# Reshaping a minibinder against an Endozoicomonas CMP deaminase

The surface that this minibinder covers on the CMP deaminase from Endozoicomonas is built largely from helices and a neighboring strand. It offers a nonpolar patch of methionine, valine, isoleucine and alanine, bordered by charged and polar side chains.

Target sequence: MMLARPSEAAAENMQSNKYKHLKGNCHEDYMKMAISVAGQEPEYPFGSVIVDQGSGEVIATGFNRVAENPIFHGEIDAINQCAHVYHSRDWSNLSLYTTAEPCPMCQSAIEWCGIQNVYYGTSIPYLTQLGWKQIDIRAEEVARRTPFRKTKVIGGILEAECNDLFEAIKKASWE

Starting binder, 78 residues: GFSLIEMTNIIAYFYLAQYELKKALKEKGKPGKKLLKKLAEKMKEAAEAMKKSADDPQVKKALKELEKAIEKAEKLAQ

In silico complex, binder last:
Amino acid sequence: MMLARPSEAAAENMQSNKYKHLKGNCHEDYMKMAISVAGQEPEYPFGSVIVDQGSGEVIATGFNRVAENPIFHGEIDAINQCAHVYHSRDWSNLSLYTTAEPCPMCQSAIEWCGIQNVYYGTSIPYLTQLGWKQIDIRAEEVARRTPFRKTKVIGGILEAECNDLFEAIKKASWE
Amino acid sequence: GFSLIEMTNIIAYFYLAQYELKKALKEKGKPGKKLLKKLAEKMKEAAEAMKKSADDPQVKKALKELEKAIEKAEKLAQ
């Protein structure tokens, strides 16, 4: 059901104004959103946002929901939300921002759903150094081995800030 | 009206503002409190509009996230 509105002109102005003050966000802005989203599950601060490159709109967010579904890493959670609300079958205008480099499962899902760009903060090698369990396959390796798609994978976005999330937990128990 | 994507954007932009103001408020007394209060007011307007469709489970989930964000914004702005 459509929400009731004061008037079409007033509703259009309100919607436009809300998004315009943040229009033109850079990679760091979307990563800051992902960092805040990660706080929904502070013991596993894997947060993600999916963005339409053309409009700058945030289409979906995700965080670690492994307690609900063991494959629901933040990226998978965001992709699942995106599939519910994004009605195009063409996801090539979408970018995914995520606090940690996608594991091979998540990067493969990104490749299959057609998200064009992936931006991450903390790397798999650094997570391993901190004691987090990781499959030792880089996201770029998965992308390189995908013959039907050329996905852009860029790390280092707010890397220090993302590293702080994982350092604060000090997950030696995962070794 | 407010679609699920529009509500997600409202929450996401609040997450951005929350990040920036948390950082600024660690230094105490920053003018960012006034900006966060304005953003919280706009989010309250959106939340009221969303309540008219709150029977939808995805709308209910998004509204709960937005209400949490509003509460945090108001607390940080105090």
């Amino acid at each position: 059901m459509m929400l009731a509105r004061p008037s079409e002109a007033a509703a259009e102005n309100m919607q436009s104004n809300k998004y315009k003050h943040l229009k033109g966000n850079c990679h760091e802005d979307y990563m800051k959103m992902a960092i805040s989203v990660a706080g929904q599950e502070p013991e596993y601060p894997f947060g993600s946002v999916i963005v339409d490159q053309g409009s700058g709109e945030v289409i979906a967010t995700g965080f670690n929901r492994v307690a609900e579904n063991p494959i629901f890493h933040g990226e998978i959670d965001a992709i699942n939300q995106c599939a519910h609300v994004y009605h195009s079958r063409d996801w090539s205008n979408l970018s995914l921002y995520t606090t940690a480099e996608p594991c091979p499962m998540c990067q493969s899902a990104i490749e299959w759903c057609g998200i064009q760009n992936v931006y991450y903060g903390t790397s798999i090698p650094y997570l391993t150094q901190l004691g987090w369990k990781q499959i030792d396959i880089r996201a770029e390796e998965v992308a390189r081995r995908t013959p039907f798609r050329k996905t852009k994978v860029i790390g280092g976005i707010l890397e220090a800030e993302c590293n702080d999330l994982f350092e604060a937990i000090k997950k030696a128990s995962w070794e | 009206g407010f679609s699920l994507i529009e509500m997600t954007n409202i929450i996401a932009y609040f997450y951005l503002a929350q990040y920036e103001l948390k950082k600024a408020l660690k230094e105490k007394g920053k003018p960012g409190k006034k900006l966060l209060k304005k953003l919280a007011e706009k989010m309250k307007e959106a939340a009221e509009a969303m309540k008219k469709s709150a029977d939808d489970p995805q709308v209910k989930k998004a509204l709960k996230e937005l209400e949490k964000a509003i509460e945090k914004a108001e607390k940080l702005a105090q």

All structures and binding outcomes here are computed, and none is measured.

The starting binder engages mainly through helix 1. Its L4, I5, T8 and N9 cover the target's E57 to A60 stretch, Q81 and V85, while its A12, Y13, Y15, L16, Y19 and E20 meet the target helix carrying K32 and M33. Each candidate is made from the current lead, initially this design, and compared with it.

## L4R and L16N

The first candidate combines L4R with L16N and ranks far lower. In the current lead, binder L4 touches target V85, and binder L16 lies against target L22, D29, K32 and M33. With both leucines replaced, no reliable binding arrangement emerges. Lost nonpolar contact is a likely cause, though neither change is isolated. Both are dropped.

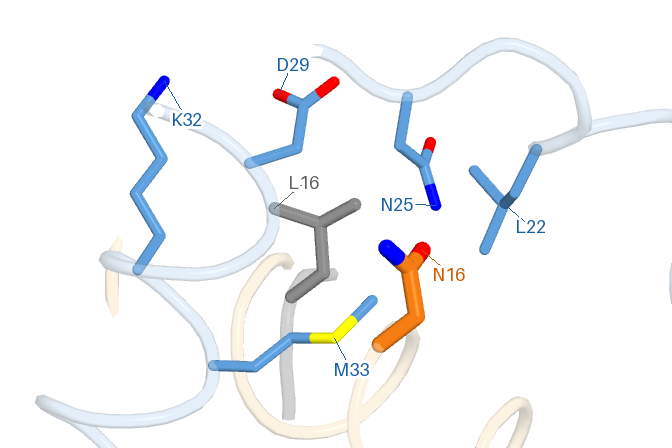
L16N, overlaid on the earlier pose, with the old side chain in gray, the new one in orange, and target L22, D29, K32 and M33 in blue. Dashes in these pictures mark polar contacts in a single prediction; the text follows the consensus of the predictions, so the two can differ.

## E6D and A12N

Together, E6D and A12N are predicted to be severely damaging. Binder E6 has no consistent target partner, whereas binder A12 nestles against target M33 and V58. The candidate cannot be placed with confidence, plausibly because asparagine is too large and polar for a space that suits a methyl group. The current lead stands.

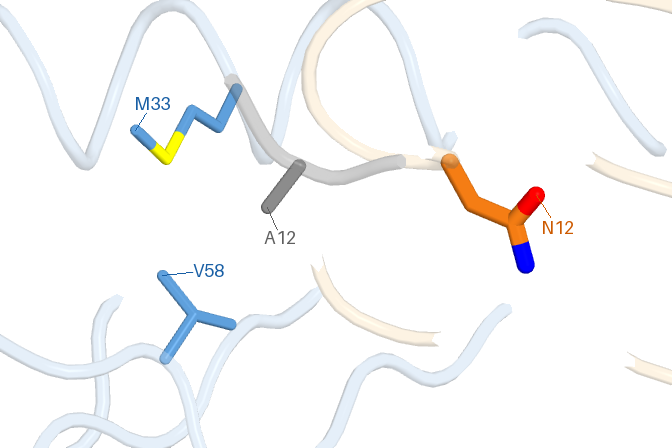
A12N, overlaid on the earlier pose, beside target M33 and V58.

## K38E

K38E, a charge reversal in helix 2, is predicted to be about neutral. Neither lysine nor glutamate holds a target contact here, which may explain the indifference, although the binder shifts and its E20 stops packing against target K32. The change is not kept.

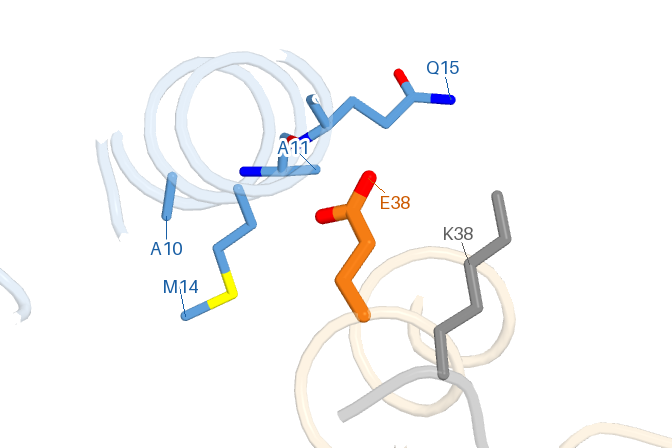
K38E with target A10, A11, M14 and Q15.

## L16P and S53F

The calculation strongly disfavors L16P with S53F, and the pair is discarded. Binder S53 has no regular contact to lose, but binder L16 sits within the contact helix. Proline lacks the backbone hydrogen that a helix needs, so it may distort helix 1 as well as remove leucine's packing. No dependable complex is predicted.

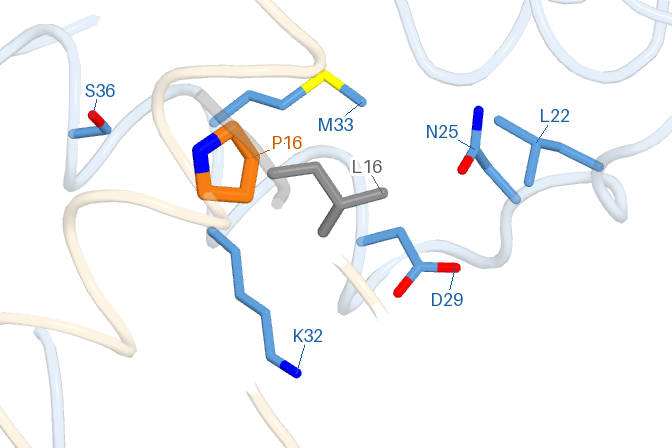
L16P among target L22, D29, K32, M33 and S36.

## N9F and M50R

A candidate carrying N9F and M50R is far inferior by the score and is set aside. Binder N9 rests on target E57 and hydrogen-bonds to the backbone of target V58, a bond that a phenylalanine ring cannot make. Binder M50 has no stable target contact, though arginine there could disturb the binder's own fold. Either change might explain why the candidate's placement is uncertain.

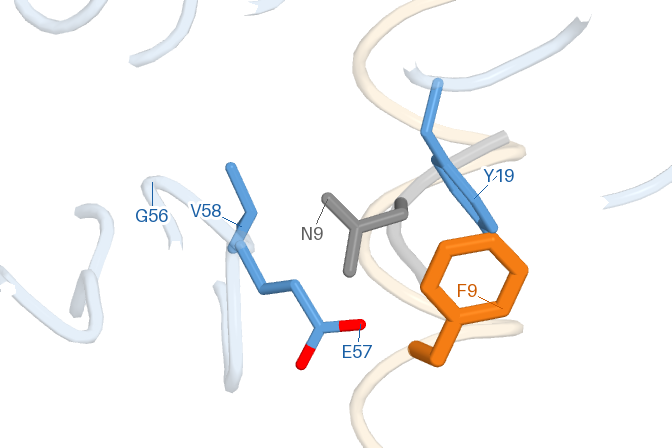
N9F, superimposed on the earlier pose, near target Y19, E57 and V58.

## I10L, L16A and L39I

The combination of I10L, L16A and L39I is predicted to be highly deleterious and is not retained. Of these binder positions, only 16 consistently touches the target, and alanine offers much less surface there. Asparagine, proline and alanine at 16 all coincide with the loss of a credible complex. This suggests that leucine matters, although each comes with other changes.

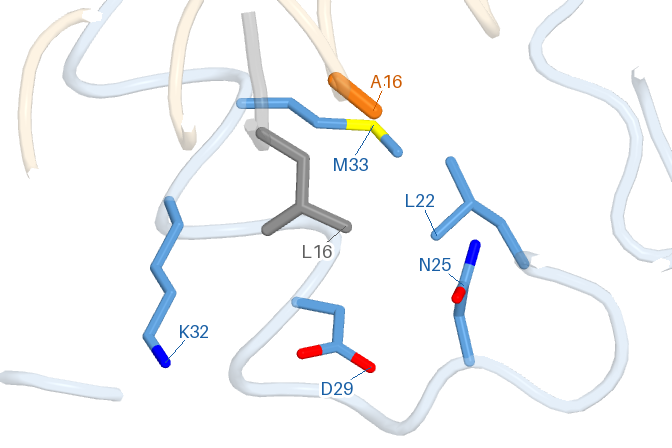
L16A, superimposed on the earlier pose, facing target L22, D29, K32 and M33.

## K30E

K30E ranks higher and becomes the current lead. Neither side chain at this helix 2 position engages the target steadily. The binder repositions, however, and on helix 3 its K61 gains a salt bridge to target D77, while its E65 gains a backbone hydrogen bond with target Q40. These may underlie the gain, but the contacts do not explain how the charge reversal produces them.

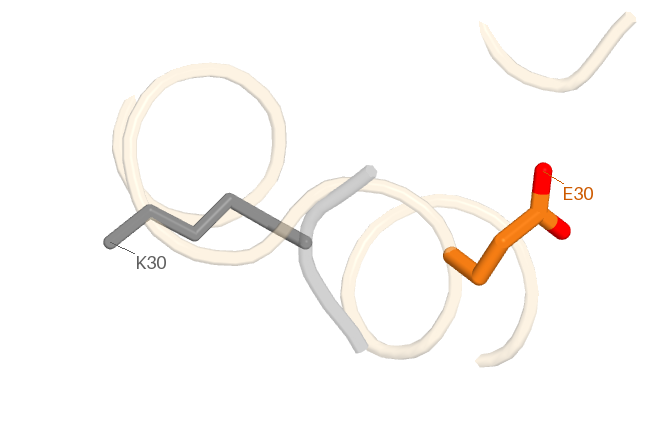
K30E, with the old binder laid onto the new pose and no target residue close enough to draw.

## L35E, K38E and K42L

Changing helix 2 with L35E, K38E and K42L is predicted to be beneficial, and all three carry forward. None of the old residues has a steady target partner. Now binder E38 forms a salt bridge with target K18, binder L42 leans on target Y19, and binder E35 grazes the same tyrosine. As the pose adjusts, binder F2, T8 and A17 gain contacts with target A10, I59 and Y19, respectively.

Leucine suits an aromatic neighbor and glutamate complements lysine, so the wider interface plausibly helps. K38E alone was neutral earlier, so any contribution from it appears to depend on context.

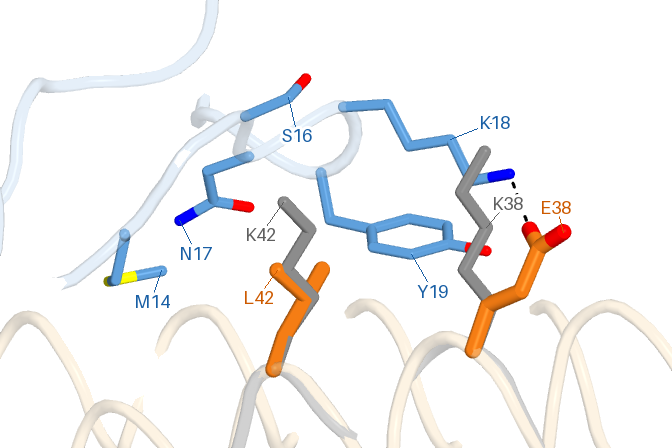
K42L and K38E near target M14, K18 and Y19, with the old binder laid onto the new pose.

## F2G and K52T

With F2G and K52T, the candidate is inferior by the score. Binder F2 touches target S7 and A10, which glycine does not, and binder position 52 has no lasting contact either way. Packing on target I59, Y19 and Q40 also diminishes, apparently outweighing a new salt bridge from binder E35 to target K18. Neither change is kept.

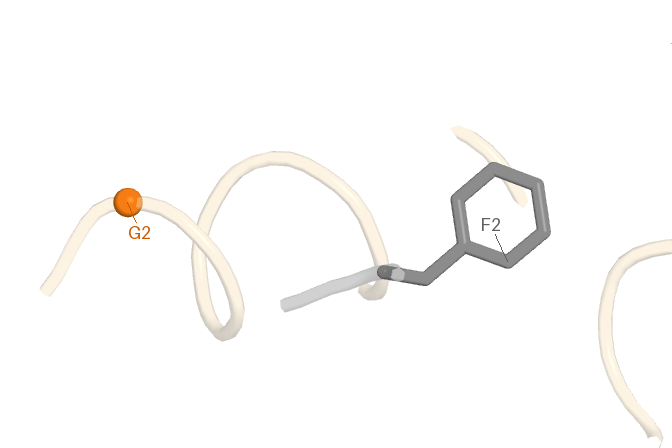
F2G, with the old binder overlaid on the new pose and no target residue within drawing range.

## A17Q and L21N

Pairing A17Q with L21N ranks far lower, leaving the current lead in place. Binder A17 and L21 both lie against target Y19, and neither amide replacement keeps that contact. The binder moves, also losing the bridge from its E38 to target K18 and the contact of its Y13 with target M33. The target's tyrosine seems to prefer nonpolar neighbors.

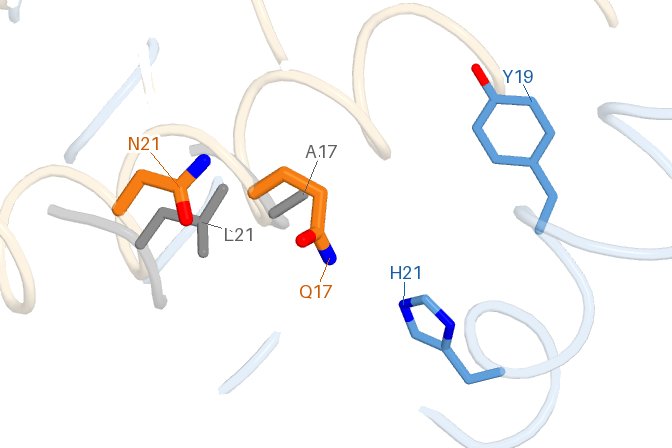
A17Q and L21N beside target Y19 and H21.

## Q58K

Q58K, in helix 3, is disfavored by the calculation and is dropped. Both glutamine and lysine touch target H84, so the cost may lie in the accompanying shift. Binder T8 loses its contact with target I59 and its hydrogen bond to target Q81, and binder F2 leaves target A10, although binder L42 reaches target N13.

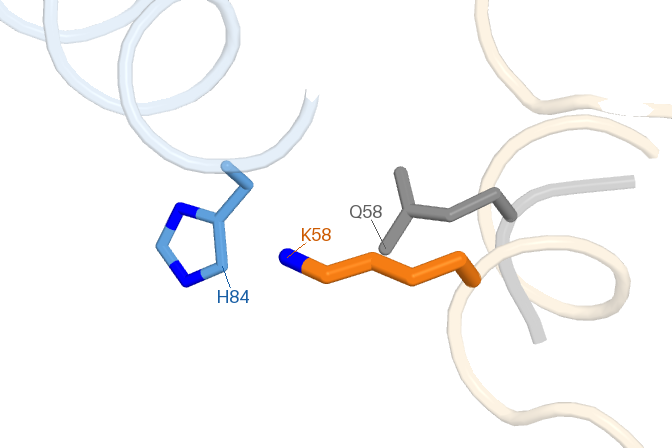
Q58K next to target H84.

## Y19W

The binder change Y19W is predicted to be strongly deleterious. The tyrosine lies across target K32 and I35 and makes a backbone hydrogen bond with target S36. Tryptophan keeps only the K32 contact, and binder Y15 also loses its backbone bond with target S36. The larger ring probably displaces helix 1. Tyrosine stays.

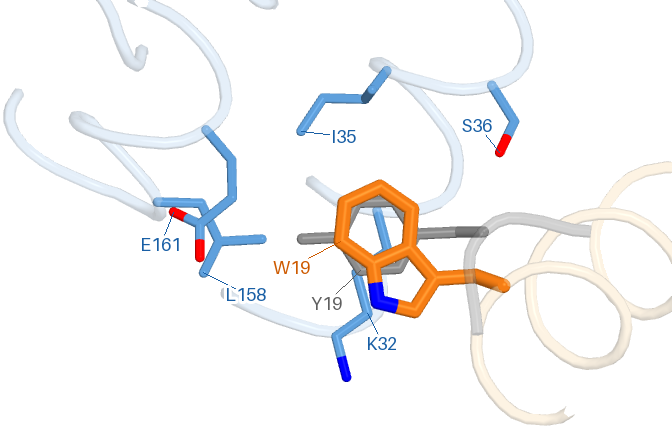
Binder Y19W with target K32, I35, S36, L158 and E161.

## T8I and I10M

The candidate with T8I and I10M is superior by the score and takes over as the current lead. Binder T8 touches target V58, I59 and A60 and hydrogen-bonds to target Q81. Isoleucine gives up that bond and settles against target A60, Q81 and V85. Binder M10 reaches target M14, where isoleucine had no consistent partner. Nonpolar packing may more than repay the lost bond, but the credit cannot be divided between the changes.

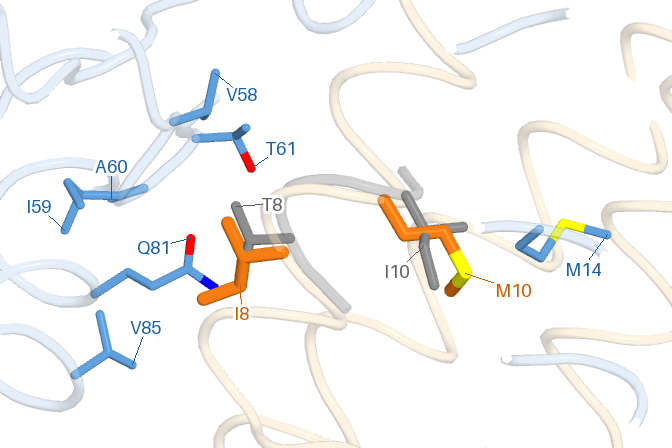
T8I and I10M amid target M14, V58, I59, A60, Q81 and V85.

## Y15H, E41K and K72I

Jointly, Y15H, E41K and K72I are predicted to be advantageous, and they are adopted. Binder H15 keeps tyrosine's packing on target S36 and V37 and its backbone bond, but exchanges the contacts with target Q40 for another hydrogen bond to S36. Binder position 41 stays free of steady contacts, and 72 only brushes target G39 before and after. The compact histidine ring may suit the serine hydroxyl, though its effect is not tested alone.

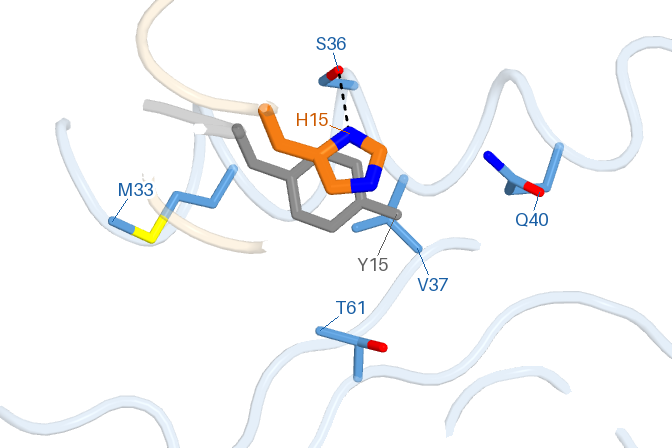
Y15H alongside target M33, S36, V37 and Q40.

## Q18N

Shortening a binder side chain with Q18N ranks lower, so glutamine remains. Both amides only skim target S36, and the local contacts explain little. In the shifted pose, binder K61 no longer rests on target R65, and binder E65 trades its backbone hydrogen bond with target Q40 for a different bond to that residue.

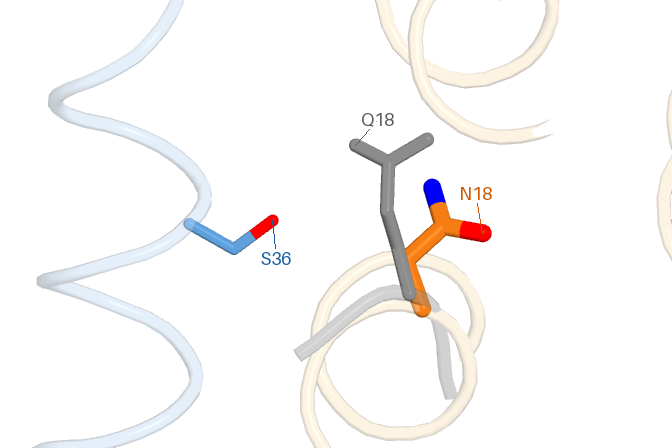
Q18N near target S36.

## F2H and K61Y

F2H with K61Y is predicted to be tolerated, ranking about level, and the current lead is unchanged. Binder H2 loses phenylalanine's contact with target M14, which binder F14 now touches. Binder Y61 replaces lysine's salt bridge to target D77 with a hydrogen bond, loses a bond to the backbone of target T61, and lies against target Q81 as well as R65. Gains and losses may cancel.

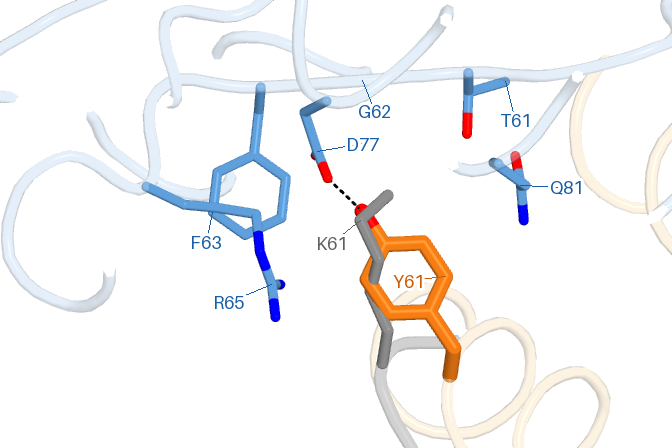
K61Y among target T61, R65, D77 and Q81.

## L4Q

The calculation heavily disfavors L4Q, and leucine is retained. Glutamine still touches target V85, but an amide is probably a poor partner for valine's hydrocarbon surface: a contact can persist while its chemistry worsens. The binder also shifts, losing the packing of its K61 on target R65 and the backbone bond between its E65 and target Q40. The earlier candidate containing L4R fits the same nonpolar preference.

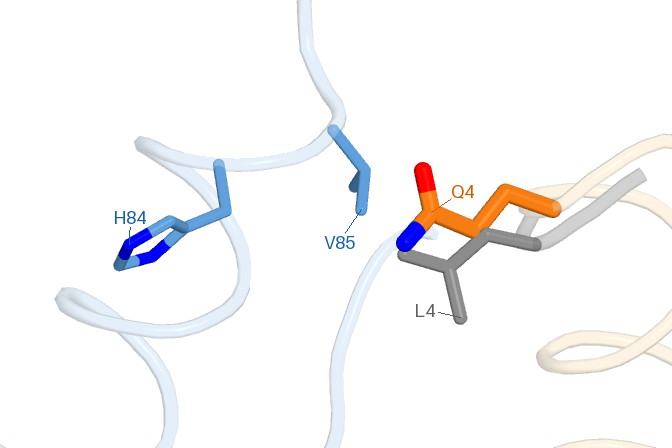
L4Q beside target H84 and V85.

## A49E and A54Q

A49E and A54Q together are favored by the calculation and carry forward. Binder position 49 lies in helix 2 and 54 in a loop, and neither has a persistent target contact before or after. The pose moves, but the contacts do not account for the improvement.

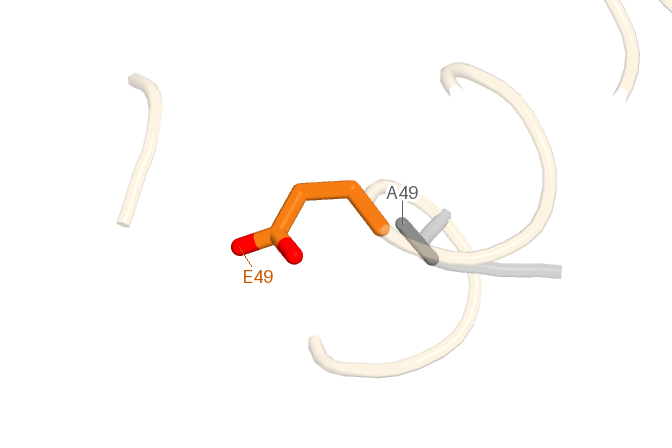
A49E, with no target residue near enough to be shown.

## The resulting design

The best design overall ranks far higher than the start, and its predicted interface is confident. It carries T8I, I10M, Y15H, K30E, L35E, K38E, E41K, K42L, A49E, A54Q and K72I.

Final sequence: GFSLIEMINMIAYFHLAQYELKKALKEKGEPGKKELKELAKLMKEAAEEMKKSQDDPQVKKALKELEKAIEIAEKLAQ

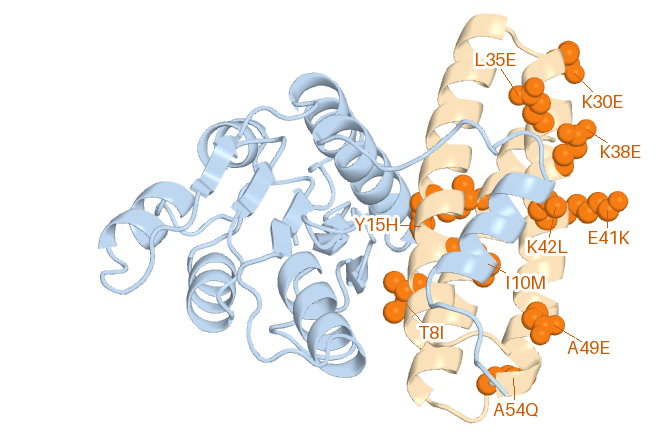
The whole final complex, with the target in pale blue, the binder in pale orange, and side chains that differ from the start as orange spheres.

## What this target wants from a binder

The predictions favor a helix with a nonpolar face: binder L4, I5 and I8 over target I59, A60 and V85, a small residue at binder 12 against target M33 and V58, and leucine at binder 16 against target D29, K32 and M33. Along its edges, the favored design has binder N9 bonding to the backbone of target V58, binder H15 bonding to target S36, and binder Y19 lying on target K32 and I35.

The other helices widen the predicted interface. Binder L39 and L42 join A17 around target Y19, while binder Q58, K61 and E65 supply polar or charged partners for target H84, D77 and Q40, respectively.

Single changes argue against glutamine at binder 4, asparagine at 18, tryptophan at 19 and lysine at 58. Combined changes argue, less directly, against replacing binder L16 or N9 and against amides at binder 12, 17 and 21. Positions without target contacts can also move the ranking, so each change is best judged across the whole modelled interface.